The target is the CinA C-terminal domain-containing protein from Enterobacteriaceae.

Target sequence: MLACEVIPSQEETLAQTAHWITERRANHFAGLALAVSGFENEHLNFALATPDGTFALRVRFSTTRYSLAIRQEVCAMMALNMLRRWLNGQDIASEHGWIEVVESMTLSV

Starting minibinder sequence: SNNNPPLVIYIAIKEDGVEVEMQVSPFGGASVDEILESVRKAIKKAVKETDNKKAKKVIKAIAKKAKKLINQ

Folding the sequences together gives this model.
């Protein structure tokens, strides 16, 4: 958006997204809080803050064949799948099939 | 860096129900309504794939919130 904020060194890291939603969960007194970062350089960050810690994934869309609408639906599905897995007691960081996960991390409480 | 986060969902699971707050901004060339509809589509699939009662309740609460926001 702004030229000064498009500097490559200002690209939002996975840790930044994870810390951000951790703080927002606390400030909103929420049980769970989920964030999807802005799309930048073909990457998106997802973070789910829970009472057990914050779980975060960084994904890449490696093909140019996906339309914008398809990419958005897939991003929504990814976010909700993280939530669904946590609620079911499943491993959030496990492979997400048709989505390339390039980084994952957790923040302990 | 998240002054205007595109999608944020807050969930409170209480004894008397599930409360959901959503904050949605345009991103990736999509309007707010397009993002909310994508969330609703993903929820329909997630509900079918979820056997856990508590998880279904939470996921359905998100769908209700998304629908309410679309209808405003």
């Amino acid at each position: 958006m702004l030229a000064c904020e498009v500097i490559p060194s200002q690209e939002e890291t996975l840790a930044q997204t994870a810390h951000w939603i951790t703080e927002r969960r606390a400030n909103h007194f929420a049980g769970l809080a989920l964030a999807v970062s802005g799309f930048e350089n073909e990457h998106l960050n997802f973070a789910l803050a829970t009472p057990d810690g914050t779980f975060a994934l960084r994904v890449r869309f490696s093909t140019t064949r996906y339309s914008l609408a398809i990419r958005q639906e897939v991003c929504a599905m990814m976010a909700l799948n993280m939530l669904r897995r946590w609620l079911n007691g499943q491993d959030i960081a496990s492979e997400h099939g048709w989505i390339e996960v390039v980084e994952s991390m957790t923040l302990s409480v | 860096s998240n002054n205007n986060p595109p999608l944020v969902i807050y969930i409170a699971i209480k004894e008397d129900g599930v409360e959901v707050e959503m904050q949605v901004s345009p991103f990736g060339g999509a309007s707010v309504d397009e993002i909310l509809e994508s969330v609703r589509k993903a929820i329909k699939k997630a509900v079918k794939e979820t056997d856990n009662k508590k998880a279904k309740k939470v996921i359905k609460a998100i769908a209700k919130k998304a629908k309410k926001l679309i209808n405003q």

All structures and binding outcomes here are computed predictions, not measurements.

## Trial 1: G29K

The G29K variant is dropped, as it is predicted to bind far worse than the start. Gly29, in a binder loop, only grazes target Leu68. Lysine finds no stable partner, and the binder docks differently. The loop may depend on glycine's small size or backbone freedom.

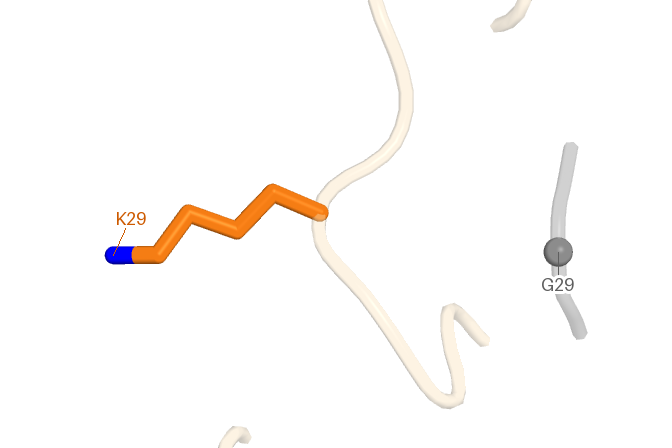
G29K, with the old binder laid onto the new pose and no target residue close enough to draw; close-ups show old side chains in gray, new ones in orange and target residues in blue. Only one of the repeated predictions is pictured each time, with dashes for its possible hydrogen bonds; the text follows the consensus of the predictions, so the two can differ.

## Trial 2: L7I+Y10V

For L7I+Y10V, the predicted verdict is an impaired binder. Both swaps lie in the binder's first strand. Ile7 keeps leucine's backbone hydrogen bond and packing with target Val36. Tyr10 hydrogen-bonds to target Arg24 and rests against Arg24, His28, Ala30 and Ala33, whereas valine loses the bond and only skims this patch. The shorter side chain at position 10 is the likelier cause, although neither swap is tested alone.

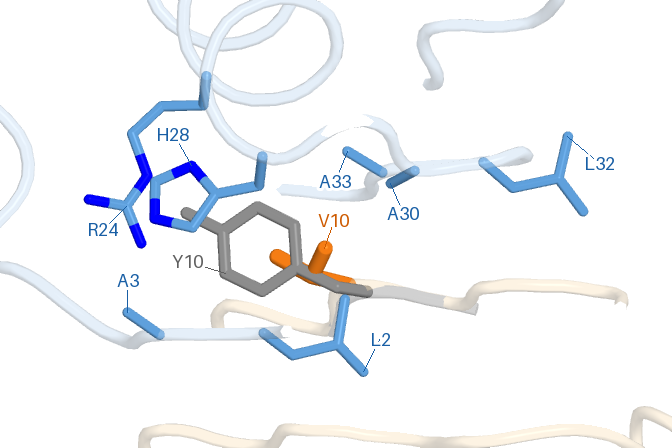
Y10V, with target residues including Arg24, His28, Ala30 and Ala33.

## Trial 3: G28W

The G28W variant is predicted to bind about as well as the start. Gly28 in the binder loop lightly touches target Leu68 and Gln72, while tryptophan lies against target Phe39, Leu44, Phe61, Leu68 and Arg71. This largely hydrophobic patch should suit an aromatic ring, so the contacts do not explain the lack of gain. The swap is not retained.

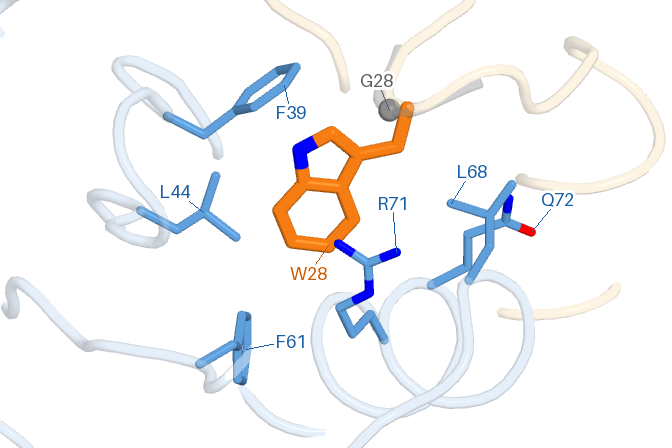
G28W, with target Phe39, Leu44, Phe61, Leu68, Arg71 and Gln72.

## Trial 4: P5E+Y10P

In predicted binding, the P5E+Y10P variant is severely impaired. Beforehand, binder Pro5 sits against target Trp20 and binder Tyr10 covers the patch around target Arg24. The variant cannot be placed reliably, so its contacts are unknown. Proline lacks a backbone NH and may distort the first strand at position 10, but its effect cannot be separated from that of P5E.

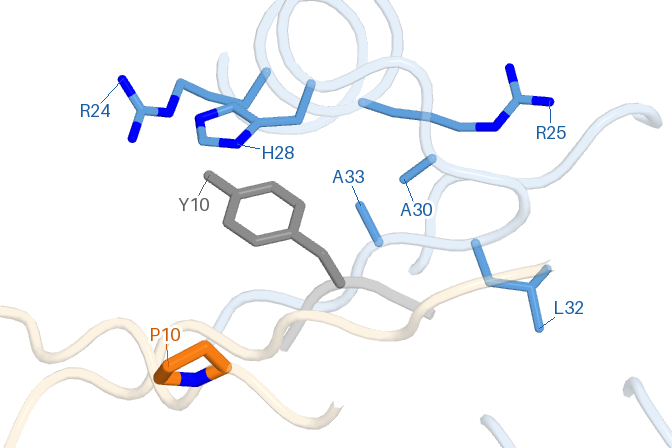
Y10P, with the variant laid onto the earlier design's pose beside target Arg24, Arg25, His28, Ala30, Leu32 and Ala33.

## Trial 5: Y10F

The Y10F variant brings no predicted gain or loss. Phenylalanine gives up the hydrogen bond to target Arg24 but preserves the packing against Arg24, His28, Ala30 and Ala33. Together with the valine result, this suggests that the ring matters more than the hydroxyl. The binder keeps Tyr10.

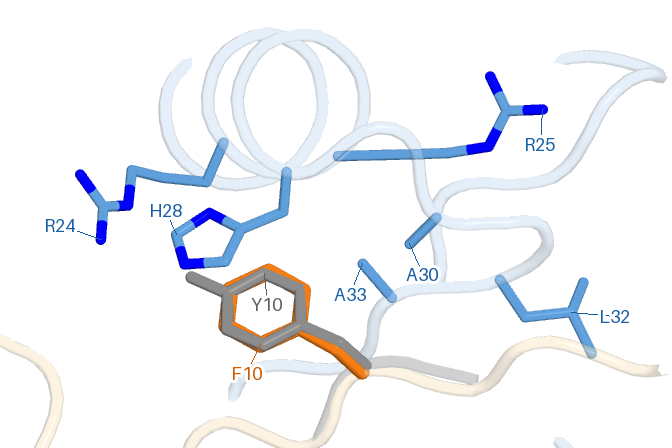
Y10F, with target Arg24, Arg25, His28, Ala30, Leu32 and Ala33.

## Trial 6: F27Y

For F27Y, the computed verdict is a weaker binder. Phe27, in a binder loop, hydrogen-bonds through its backbone to target Gln72. With tyrosine, the pose changes and the residue makes no lasting target contact. Why an added hydroxyl has this effect is unclear from the contacts. The starting sequence remains the working design.

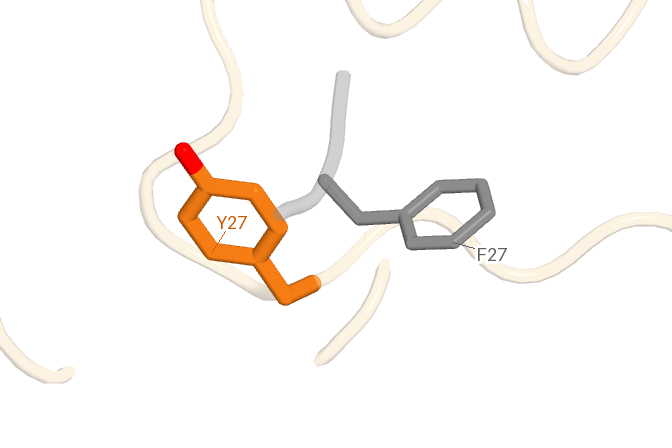
F27Y, with the old binder laid onto the new pose and no target residue near enough to draw.

## Trial 7: I59L

The I59L variant is expected to bind the target better and becomes the working design. In the binder's second helix, Ile59 rests against target Arg84, whereas leucine only brushes Leu83 and Arg84, so local packing does not account for the gain. Elsewhere, binder Lys41 forms a new salt bridge with target Glu73. Leucine favors helices more than isoleucine does and may subtly adjust how they sit.

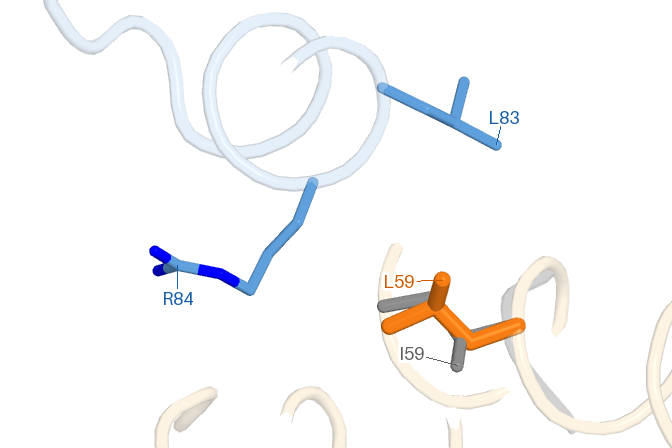
I59L, with target Leu83 and Arg84.

## Trial 8: L7F

In predicted binding, the L7F variant is unchanged from the working design and is set aside. Phe7 maintains the first strand's backbone hydrogen bond and packing with target Val36. Binder Lys45 gains a salt bridge to target Glu73, while binder Pro6 loses its packing against target Val36. These changes may offset each other.

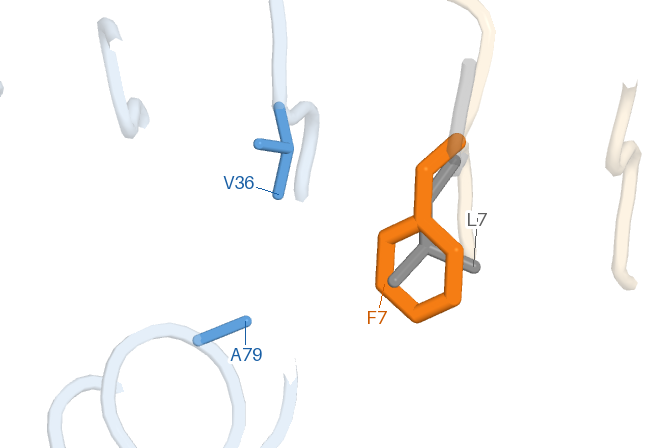
L7F, with target Val36 and Ala79.

## Trial 9: I9G+F27W

The I9G+F27W variant is dropped, with far worse modelled binding. In the working design, Ile9 pairs its backbone with target Leu34 and packs against it, while binder Phe27 only grazes target Leu44 and Gln72. No dependable pose emerges for the variant. Glycine removes a hydrophobic side chain and may loosen the strand, and tryptophan may fit the loop poorly. Either or both could be responsible.

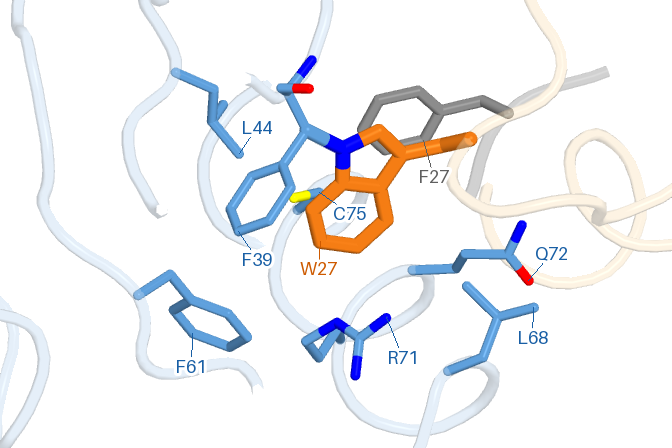
F27W, with target residues including Phe39, Leu44, Phe61 and Gln72.

## Trial 10: I11L+F27S

For I11L+F27S, the predicted verdict is an impaired binder. Ile11, in the binder's first strand, forms backbone hydrogen bonds with target Gly31 and Leu32 and nestles against Leu32 and Leu83. In the variant's altered pose, Leu11 instead meets target Leu34 without those bonds, and binder Ser27 has no consistent partner. Isoleucine's β-branching may help hold the strand in place, but the accompanying swap leaves this uncertain.

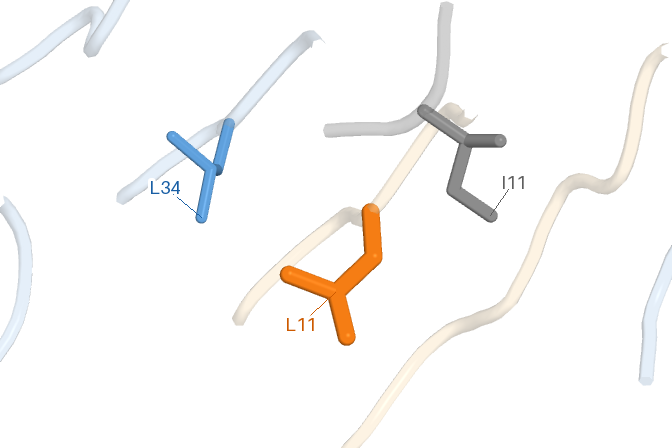
I11L, with the old binder laid onto the new pose beside target Leu34.

## Trial 11: P5K

The P5K variant is predicted to bind better, and the swap joins I59L in the working design. Pro5, in the loop before the binder's first strand, contacts target Trp20 and Ala35. Lysine still lies against Trp20, reaches target Ser37 and forms a salt bridge with target Glu12. Its long aliphatic stem and positive tip appear to suit this aromatic and acidic surface, outweighing the lost contact between binder Pro6 and target Ser37.

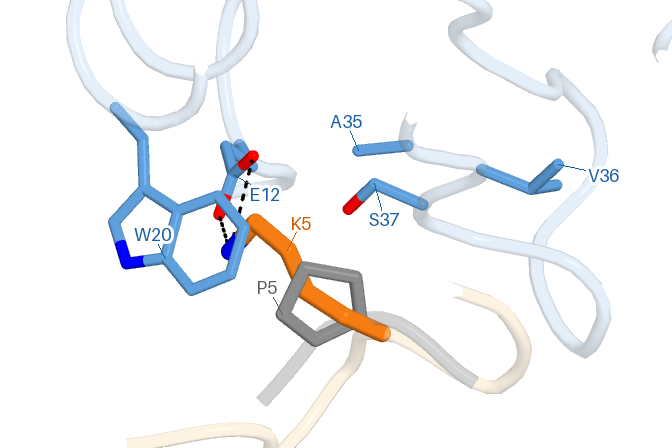
P5K, with target Glu12, Trp20, Ala35, Val36 and Ser37.

## Trial 12: I13Y+A46L

In computed binding, the I13Y+A46L variant is improved, and both swaps are carried forward. Ala46, in the binder's first helix, scarcely reaches target Arg84, whereas leucine fits against Met77, Leu80, Asn81 and Arg84 on a target helix. In the first strand, Ile13 has no regular target contact, and tyrosine only brushes target Leu32 and Leu87.

Elsewhere, binder Ser38 and the backbone of binder Glu34 gain hydrogen bonds to target Gln72, and binder Ile62 settles against target Leu80. Fuller hydrophobic packing by Leu46 is a plausible source of the gain, but no variant isolates it.

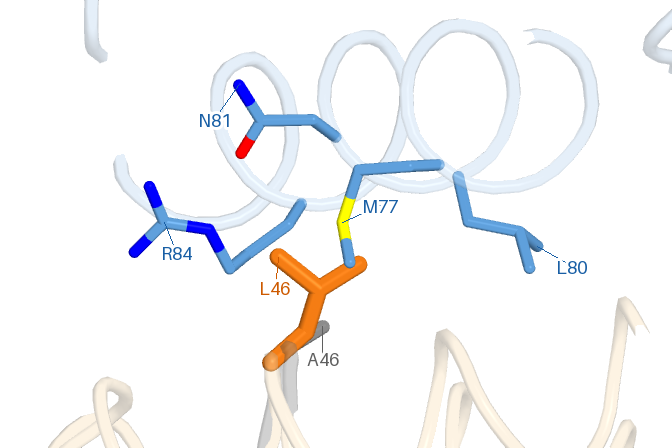
A46L, with target Met77, Leu80, Asn81 and Arg84.

## Trial 13: L7K

The L7K variant is dropped, as it is predicted to bind worse. Binder Leu7 pairs with target Val36, but lysine turns to target Trp20 and Ser37. The strand pairing slips by one residue, so binder Val8 and Tyr10 now bond to the backbones of target Val36 and Leu34. Binder Asn4 loses its backbone bond to target Gly38, and binder Lys5 and Pro6 lose their packing with target Trp20 and Val36, respectively. Since isoleucine and phenylalanine both preserve the pairing, a hydrophobic residue at position 7 seems to set the register.

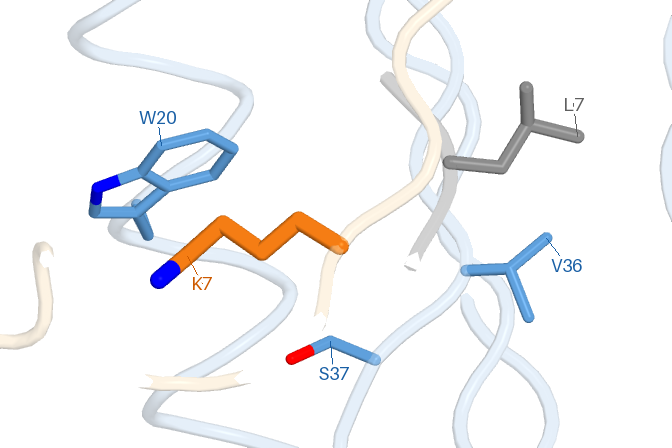
L7K, with the old binder laid onto the new pose beside target Trp20, Val36 and Ser37.

## Trial 14: A55V

For A55V, the modelled verdict is an equivalent binder, and the swap is not kept. Ala55, in the binder's second helix, already contacts target Leu87. Valine adds target Arg84, but binder Leu59, which rests against Arg84 in the current working design, loses that contact. One contact appears to be traded for another.

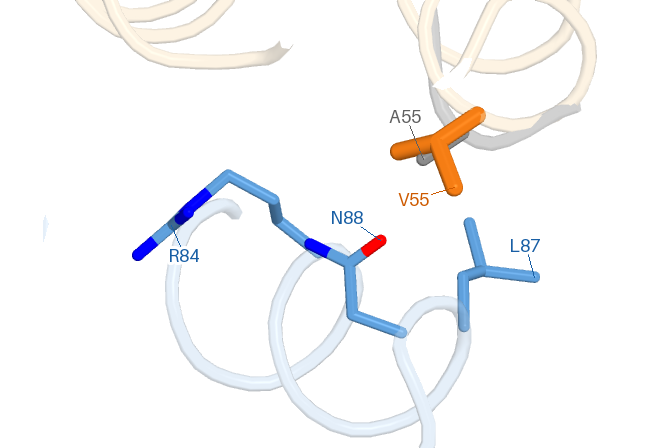
A55V, with target Arg84, Leu87 and Asn88.

## Trial 15: A55I

The A55I variant is expected to bind about as well as the working design. Isoleucine retains target Leu87 and extends to Asn88, while binder Leu59 again loses its packing with target Arg84. Extra bulk here seems to be tolerated without net benefit, and Ala55 stays.

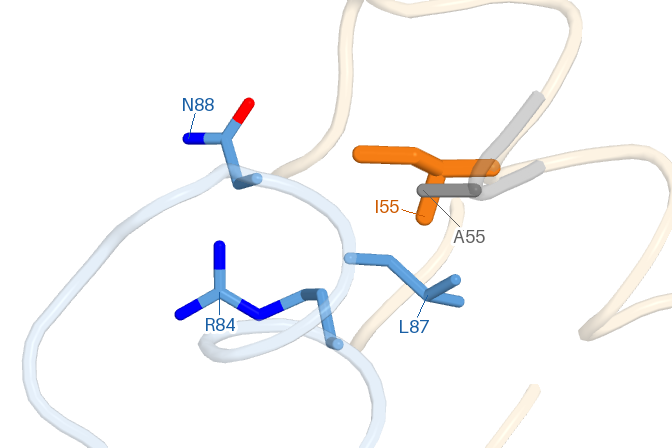
A55I, with target Arg84, Leu87 and Asn88.

## Trial 16: I35V+E49Q

In predicted binding, the I35V+E49Q variant is essentially unchanged. Both swaps lie in the binder's first helix. The shorter Val35 loses isoleucine's contact with target Gln72, and position 49 only grazes target Arg84, whether charged or neutral. Binder Pro6 also loses its packing with target Val36. These contacts appear to contribute little, and neither swap is retained.

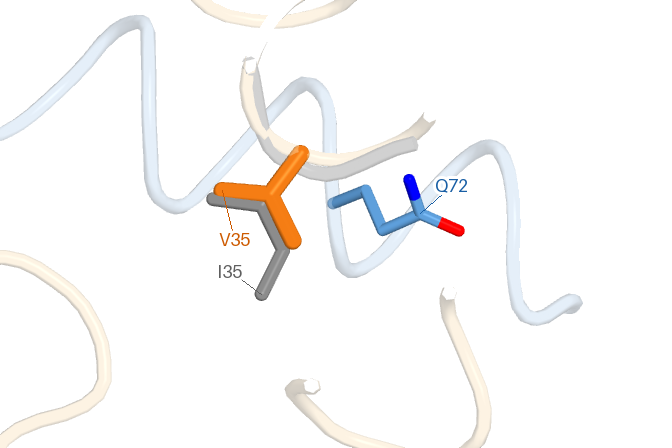
I35V, with target Gln72.

## Final design and target preferences

The best design of the series carries P5K+I13Y+A46L+I59L. It is predicted to bind far better than the start, with a confidently modelled interface.

Final sequence: SNNNKPLVIYIAYKEDGVEVEMQVSPFGGASVDEILESVRKAIKKLVKETDNKKAKKVLKAIAKKAKKLINQ

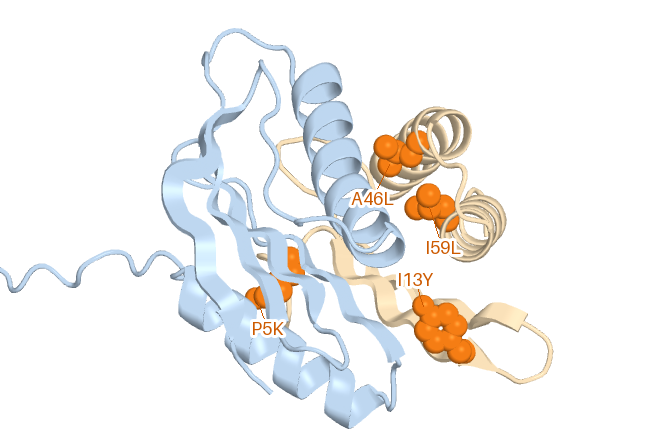
The final complex, with the target in pale blue, the binder in pale orange and the side chains that differ from the start as orange spheres.

The predictions favor a binder strand whose positions 7, 9 and 11 pair with the target backbone at Val36, Leu34, Leu32 and Gly31. Position 7 suits a hydrophobic residue such as leucine or phenylalanine. Isoleucine is the best-supported choice at 9 and 11, although alternatives appear only in double swaps. Position 10 favors an aromatic ring against target Arg24 and His28, with or without a hydroxyl, and position 5 favors lysine beside target Glu12 and Trp20.

Along the target helix from Gln72 to Leu87, the models favor hydrophobic coverage from the binder's helices, including leucine at 59 and leucine at 46, the latter tested only alongside Tyr13. Polar partners for target Gln72 and Glu73, such as binder Ser38 and Lys45, accompany this packing, and alanine suffices at 55.

The predictions argue against lysine at 7 or 29 and tyrosine at 27. With less certainty, they also disfavor glycine at 9 and valine or proline at 10. Larger side chains at 28 or 55 reach more of the target without improving predicted binding.